# A minibinder against a PemK/MazF family toxin

The target, a bacterial type II toxin-antitoxin system PemK/MazF family toxin: MPAKPRRGEVVLVPFPFADLTATKVRPALILSSALYHRTEPDLIVAAITSHVNAHQGPTDYLLQEWQQAGLVAPSLVKVSLATLEPGLVRHRLGHLAARDLREVERKLKLALEL

The starting binder, 63 residues long: DEYEEILRKQSNADDLREFLKTNKIDKEAAIRLLLVALASPDYESEKYDKIEDVLMDFIEKNQ

Co-folded model of the target and the binder:
């Protein structure tokens, strides 16, 4: 089995859709820490979308280095969180630049009032 | 770009399967095609749903 992806990695996962009748793969960001991965069986992820004009709210973050993340278009990280079994990761795409990850962390704190 | 053109030219799922085999598309190129499909304005269409299914099946079979 491959090792768990680490915080800051971008992966393809079956992310839930609103209709819940079909599960498509989409890019997602691994948020869970190494401590979490050592002590819990799952991953915590945030949704990534390239449909940047559909809705962009104050807790969304537009990636600066989307190409380094392994993406093909400008993309938002949304504070739309889920837990997933590591076995559901379909492919590992890349890793956020440090600057992008710090900004996502700031957006997450904003969304959670931390 | 080139990957958007490839996807646009496919009439159905069988066309895409044939394209992938005939052009000896590797796993990395198929992943890039998938990402382009997900980024398309038409990503919710029935055509792109089928394209995504074909690409995921191909990617998983060509480990």

The site combines target strands bearing Leu12, Lys24 to Pro27, Arg90, His91 and Leu93 with loops bearing Ser50, His51 and Gly70 to Ala73. The binder meets it with helices 3 and 4 and the loop between them. All structures and binding effects here are computed estimates, which experiments would have to confirm. Each round alters the working design, the best binder so far.

Round 1. The thing to know about changing glutamate 28 to glutamine, leucine 34 to phenylalanine and lysine 50 to glycine is that predicted binding stays about the same. On helix 3, Phe34 packs against target Leu12 and Val25, which leucine only grazes, while Gln28 gives up a faint contact with target His91. Position 50, on helix 4, has no steady contact either way. The starting design stays.

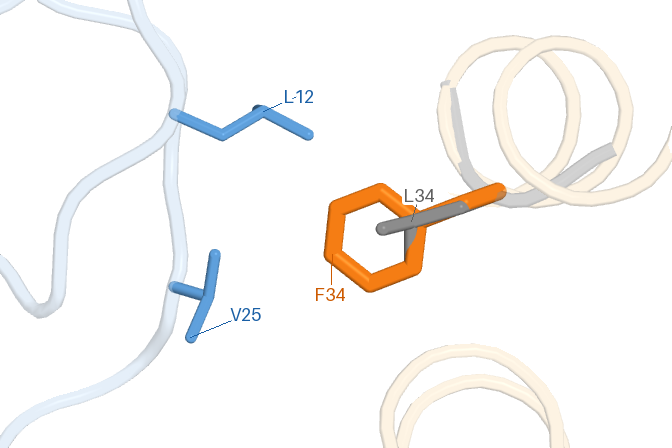
Leucine 34 to phenylalanine beside target Leu12 and Val25, with the old side chain gray, the new one orange and target residues blue. In every panel, a dashed line is a polar contact in that particular model; the text goes by what most predictions agree on, which may be fewer bonds.

Round 2. Basically, valine 36 to alanine, alanine 39 to lysine and tyrosine 43 to valine push predicted binding far downward. Ala36 barely reaches target Val72, and the loop residue Val43 loses tyrosine's packing on target His51. Lys39 packs on target Ala73 and the backbone of Val43 hydrogen-bonds to target Lys24, but these gains apparently fall short. The changes are dropped.

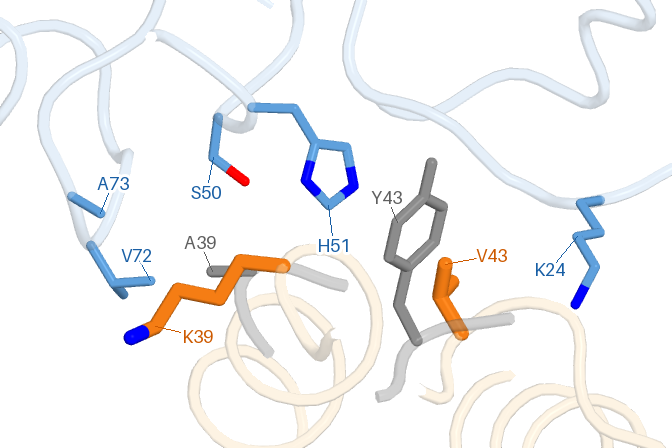
Alanine 39 to lysine and tyrosine 43 to valine, with target Lys24, Ser50, His51, Val72 and Ala73.

Round 3. With lysine 27 to leucine and arginine 32 to asparagine, the binder is predicted to underperform the working design badly. The original helix 3 residues brush target His91 and pack on target Val72, respectively. The variant cannot be placed reliably, so there are no new contacts to explain the result. It is set aside.

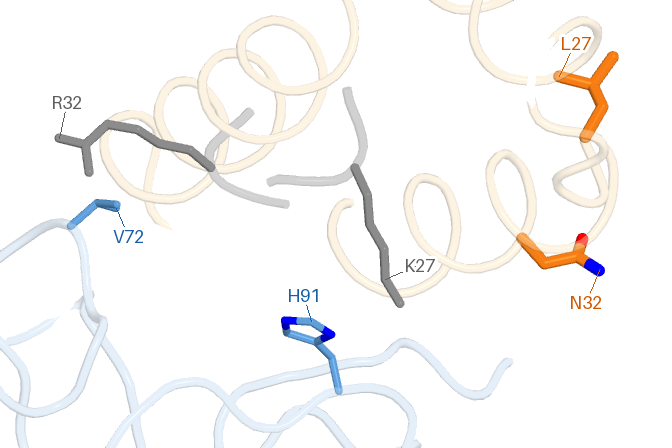
Lysine 27 to leucine and arginine 32 to asparagine, laid onto the earlier pose near target Val72 and His91.

Round 4. The thing to know about isoleucine 31 to valine, glutamate 52 to glutamine and glutamine 63 to asparagine is that together they strengthen the predicted interaction. Val31 keeps the packing on target His91, and the terminal residue 63 still has no steady partner. On helix 4, Gln52 turns a marginal contact into a hydrogen bond to the backbone of target Lys24, plausibly because an amide can donate hydrogen bonds where a carboxylate cannot. Binder Lys27 and Glu28 also engage target His91, and Leu34 settles on target Val25. All three changes enter the working design.

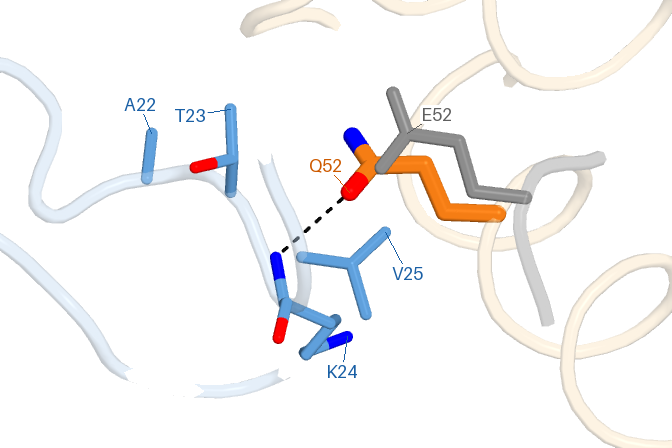
Glutamate 52 to glutamine beside target Ala22, Thr23, Lys24 and Val25.

Round 5. Basically, glutamate 28 to glutamine and tyrosine 43 to proline lower predicted binding. Position 28 loses its hydrogen bond to target His91. Tyr43 spans target Leu20, Thr23 and His51 in the working design, whereas the compact proline packs only on Thr23. The backbone hydrogen bond from binder Leu38 to target His51 also disappears. Neither change is kept.

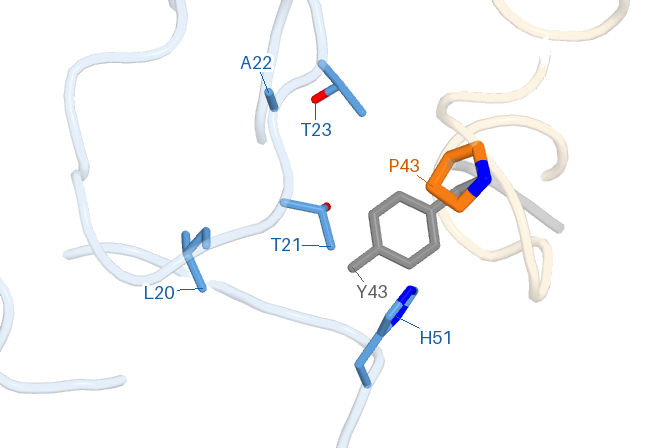
Tyrosine 43 to proline, with target Leu20 to Thr23 and His51.

Round 6. Given arginine 32 to asparagine, tyrosine 43 to glutamate and aspartate 49 to glutamine, the binder falls below the working design in prediction. Position 32 only skims target Val72 in either form. Glu43 makes glancing contacts in place of the ring's packing, and neutral Gln49, on helix 4, forfeits the salt bridge with target Lys24. Either loss could matter, and the working design stands.

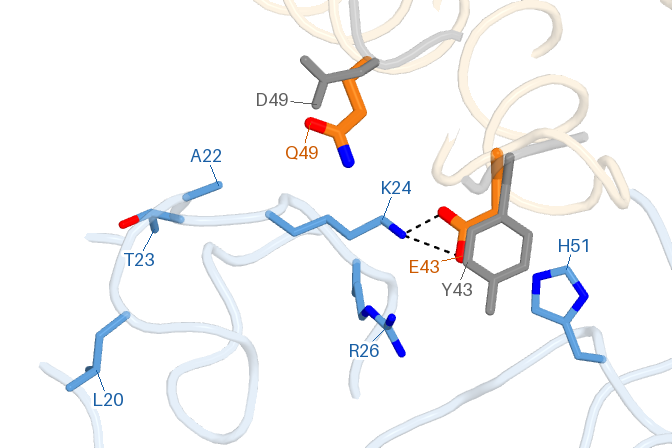
Tyrosine 43 to glutamate and aspartate 49 to glutamine, with target Leu20, Thr23, Lys24, Arg26 and His51.

Round 7. The thing to know about glutamate 28 to glutamine with glutamate 60 to tyrosine is that the pair weakens the modelled interaction. Gln28 again lacks the hydrogen bond to target His91. On helix 4, Tyr60 packs on target Arg90 and hydrogen-bonds to its backbone, but the salt bridge is gone, suggesting that an acid suits this arginine better. Both are discarded.

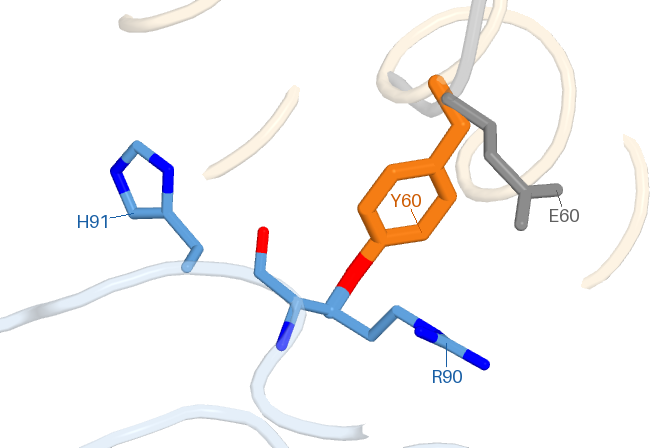
Glutamate 60 to tyrosine beside target Arg90 and His91.

Round 8. Basically, valine 31 to leucine and alanine 39 to glutamate send predicted binding sharply downward. Leu31 adds packing on target Leu93, and Glu39 hydrogen-bonds to target Ser50 and packs on Ala73. However, binder Lys27 and Glu28 lose their hold on target His91, and Val36 leaves target Val72. The larger side chains may shift helix 3 out of place. Neither is retained.

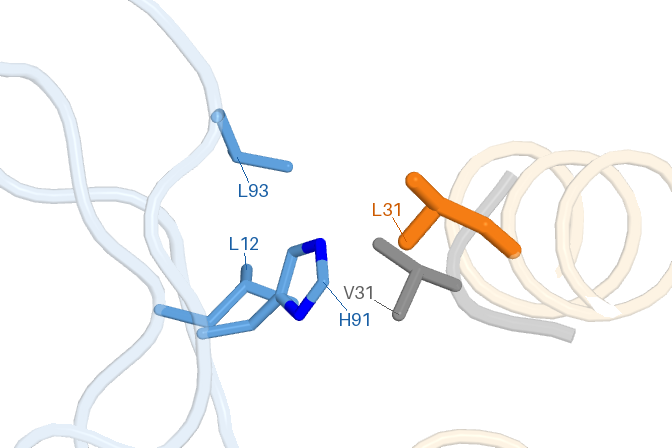
Valine 31 to leucine among target Leu12, His91 and Leu93.

Round 9. With arginine 32 to asparagine and leucine 34 to phenylalanine, the binder is predicted to outperform the working design. Position 32 remains marginal at target Val72. Phe34 extends the packing from target Val25 to Leu12, a nonpolar patch suited to a broad ring. Binder Leu38 and Gln52 now engage target Arg26, although Glu28 loses its bond to target His91. Phenylalanine brings no net gain in round 1, so its value may depend on the accompanying residues. Both changes carry forward.

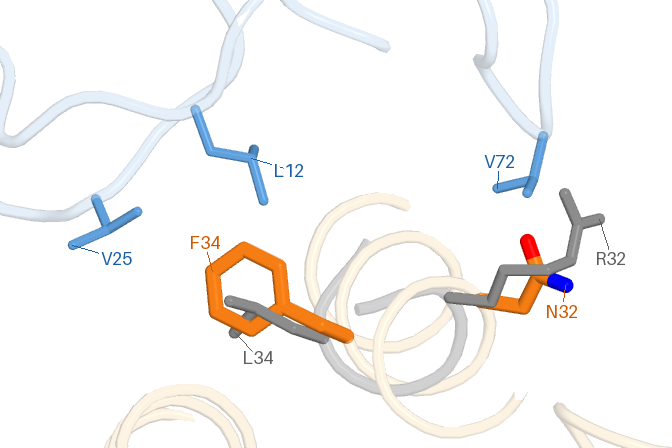
Leucine 34 to phenylalanine and arginine 32 to asparagine, with target Leu12, Val25 and Val72.

Round 10. The thing to know about leucine 38 to methionine and glutamate 60 to arginine is that they greatly weaken the predicted interaction. Met38, on helix 3, preserves leucine's contacts and adds target Pro27. Arg60 replaces a salt bridge with a positive charge close to target Arg90. Repulsion is the likelier cause, though methionine is not tested alone. The pair is rejected.

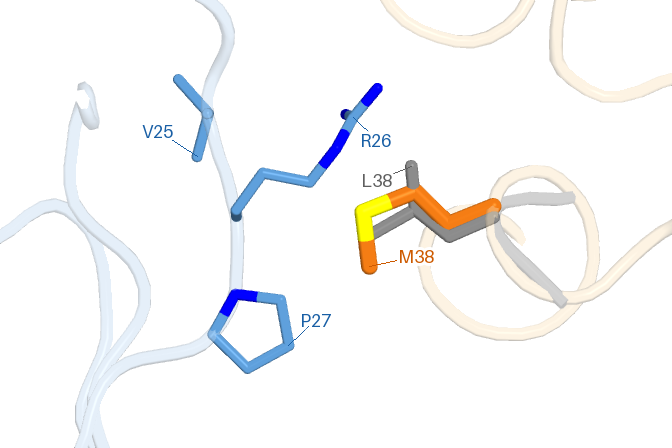
Leucine 38 to methionine beside target Val25, Arg26 and Pro27.

Round 11. Basically, arginine 17 to glutamate, lysine 27 to leucine and glutamate 60 to aspartate move predicted binding upward. Position 17, on helix 2, stays out of contact. Leu27 packs on target His91 as lysine does, and the shorter Asp60 keeps the salt bridge to target Arg90. Binder Asn63 gains hydrogen bonds to target His91 and the Arg90 backbone, perhaps because helix 4 sits closer. All three are adopted. The working design now holds both changes from round 3, so their effect seems to depend on context.

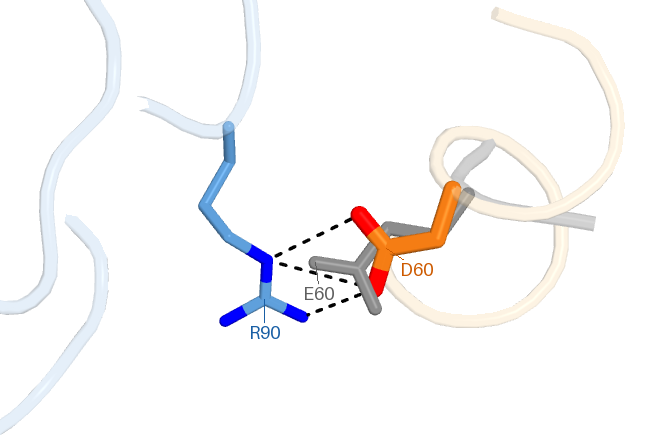
Glutamate 60 to aspartate beside target Arg90.

Round 12. Carrying phenylalanine 34 to glutamine, leucine 35 to aspartate and leucine 38 to lysine, the binder is predicted to fall far short of the working design. The original helix 3 residues cover target Leu12, Val25, Arg26, Val72 and Leu93. No dependable binding arrangement emerges for the variant, probably because polar and charged groups are costly to bury on this largely nonpolar surface. None is kept.

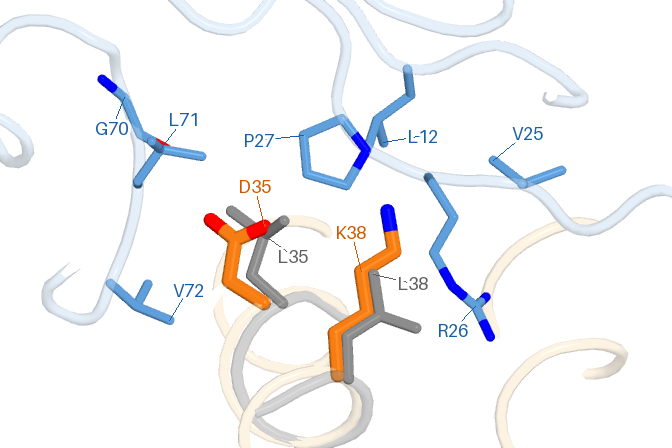
Leucine 35 to aspartate and leucine 38 to lysine, laid onto the earlier pose near target Leu12, Val25 to Pro27 and Gly70 to Val72.

Round 13. The thing to know about phenylalanine 34 to glutamine, leucine 38 to methionine and aspartate 49 to threonine is that they markedly weaken the computed interaction. Gln34 hardly reaches target Leu12 and Val25, Thr49 loses the salt bridge to target Lys24, and binder Gln52 releases target Arg26. Met38 spreads onto target Leu12 and Pro27, apparently without making up the difference. The working design is unchanged.

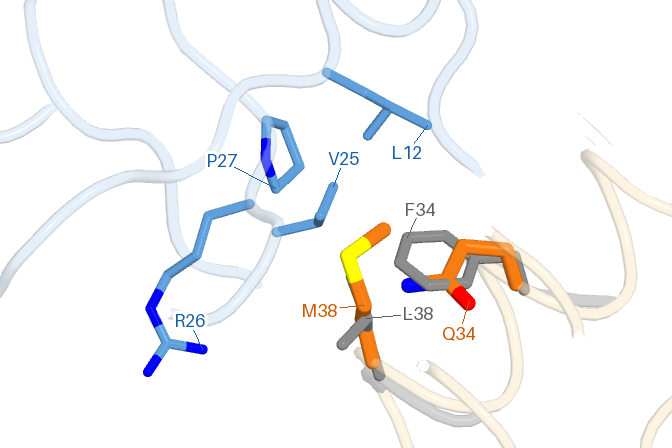
Leucine 38 to methionine and phenylalanine 34 to glutamine, with target Leu12, Val25, Arg26 and Pro27.

Round 14. Basically, valine 31 to leucine and alanine 39 to histidine drive predicted binding steeply downward. Leu31 again reaches target Leu93, and His39 packs on target Ser50 and Ala73, which alanine only brushes. Yet binder Val36 loses target Val72, and Leu38 loses both target Arg26 and its backbone bond to target His51. As in round 8, added bulk seems to displace neighboring contacts. Both changes are dropped.

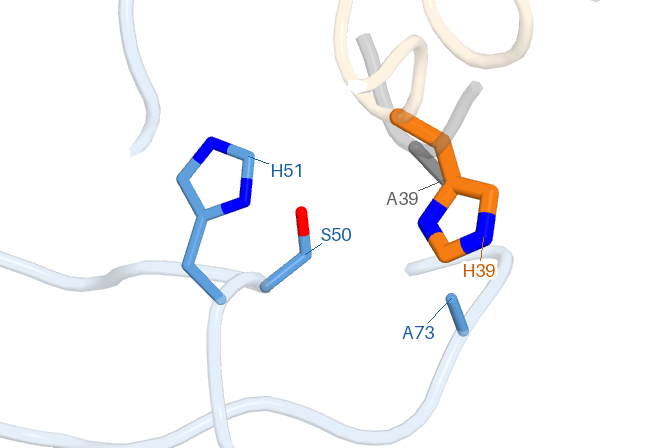
Alanine 39 to histidine among target Ser50, His51 and Ala73.

Round 15. With leucine 27 to valine and asparagine 63 to isoleucine, the binder trails the working design in predicted binding. The shorter Val27 scarcely meets target His91. Ile63 has no polar side-chain group to maintain the hydrogen bonds to target His91 and the Arg90 backbone. Leucine and asparagine stay.

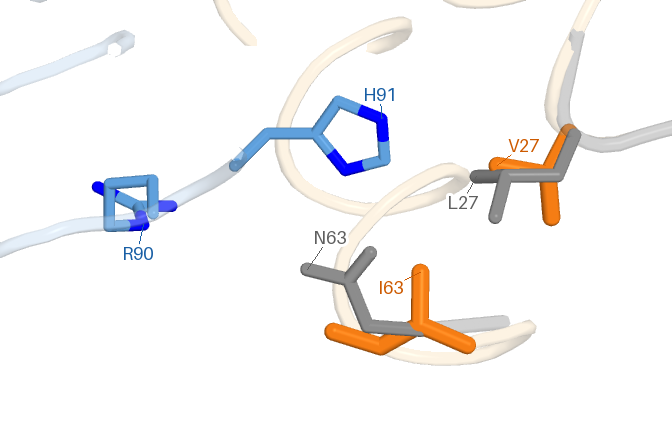
Asparagine 63 to isoleucine and leucine 27 to valine, beside target Arg90 and His91.

Round 16. The thing to know about leucine 35 to methionine and valine 36 to tryptophan is that they leave the predicted interaction essentially alone. Met35 adds target Leu12, Pro27 and Leu71 to leucine's partners, Val72 and Leu93. Trp36 packs on target Val72 just as valine does. This stretch of helix 3 seems to tolerate larger hydrophobic residues without profiting from them, and the changes are not adopted.

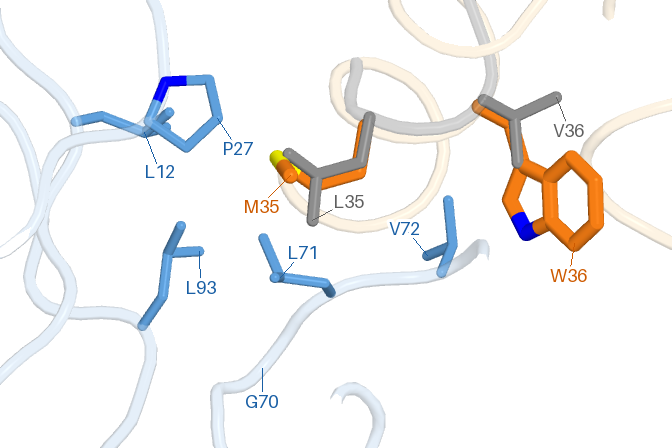
Leucine 35 to methionine and valine 36 to tryptophan, with target Leu12, Pro27, Gly70 to Val72 and Leu93.

The best design is that of round 11, which includes the changes from rounds 4 and 9. It is predicted to bind far better than the starting design, with a confidently modelled interface.

Its sequence: DEYEEILRKQSNADDLEEFLKTNKIDLEAAVNLFLVALASPDYESEKYDKIQDVLMDFIDKNN

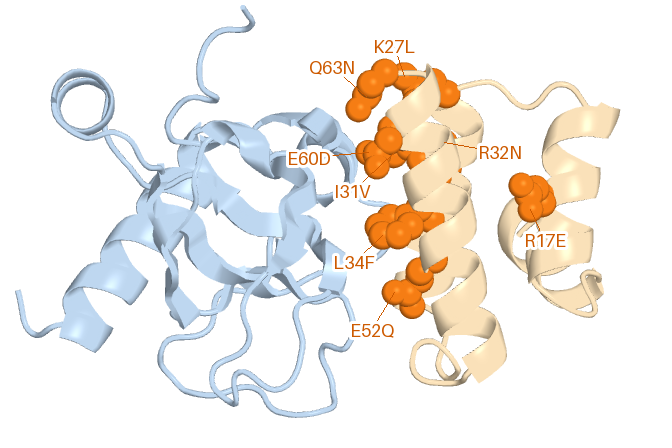
The whole final complex, with the target pale blue, the binder pale orange and side chains that differ from the start as orange spheres.

For this target, the predictions favor a hydrophobic face on binder helix 3. Leu27 and Val31 rest on target His91, Phe34 on target Leu12 and Val25, Leu35 on target Val72 and Leu93, and Val36 on target Val72. Leu38 packs on target Arg26 while its backbone bonds to target His51, which also meets the ring of binder Tyr43.

On helix 4, the predictions favor acids at positions 49 and 60, opposite target Lys24 and Arg90. Binder Met56 packs on target Val25 and Arg90, and Ile59 on target His91, though neither is varied. Amides suit position 52, facing target Arg26, and the terminal position 63, facing target His91 and the Arg90 backbone.

Because the changes come in groups, individual blame is uncertain. The predictions nonetheless argue against polar residues on the hydrophobic face, enlarging Ala39 (twice paired with leucine at 31), removing the ring at 43, neutralizing either acid, and placing a positive charge beside target Arg90. Extra contacts offer little when they come at the cost of existing ones.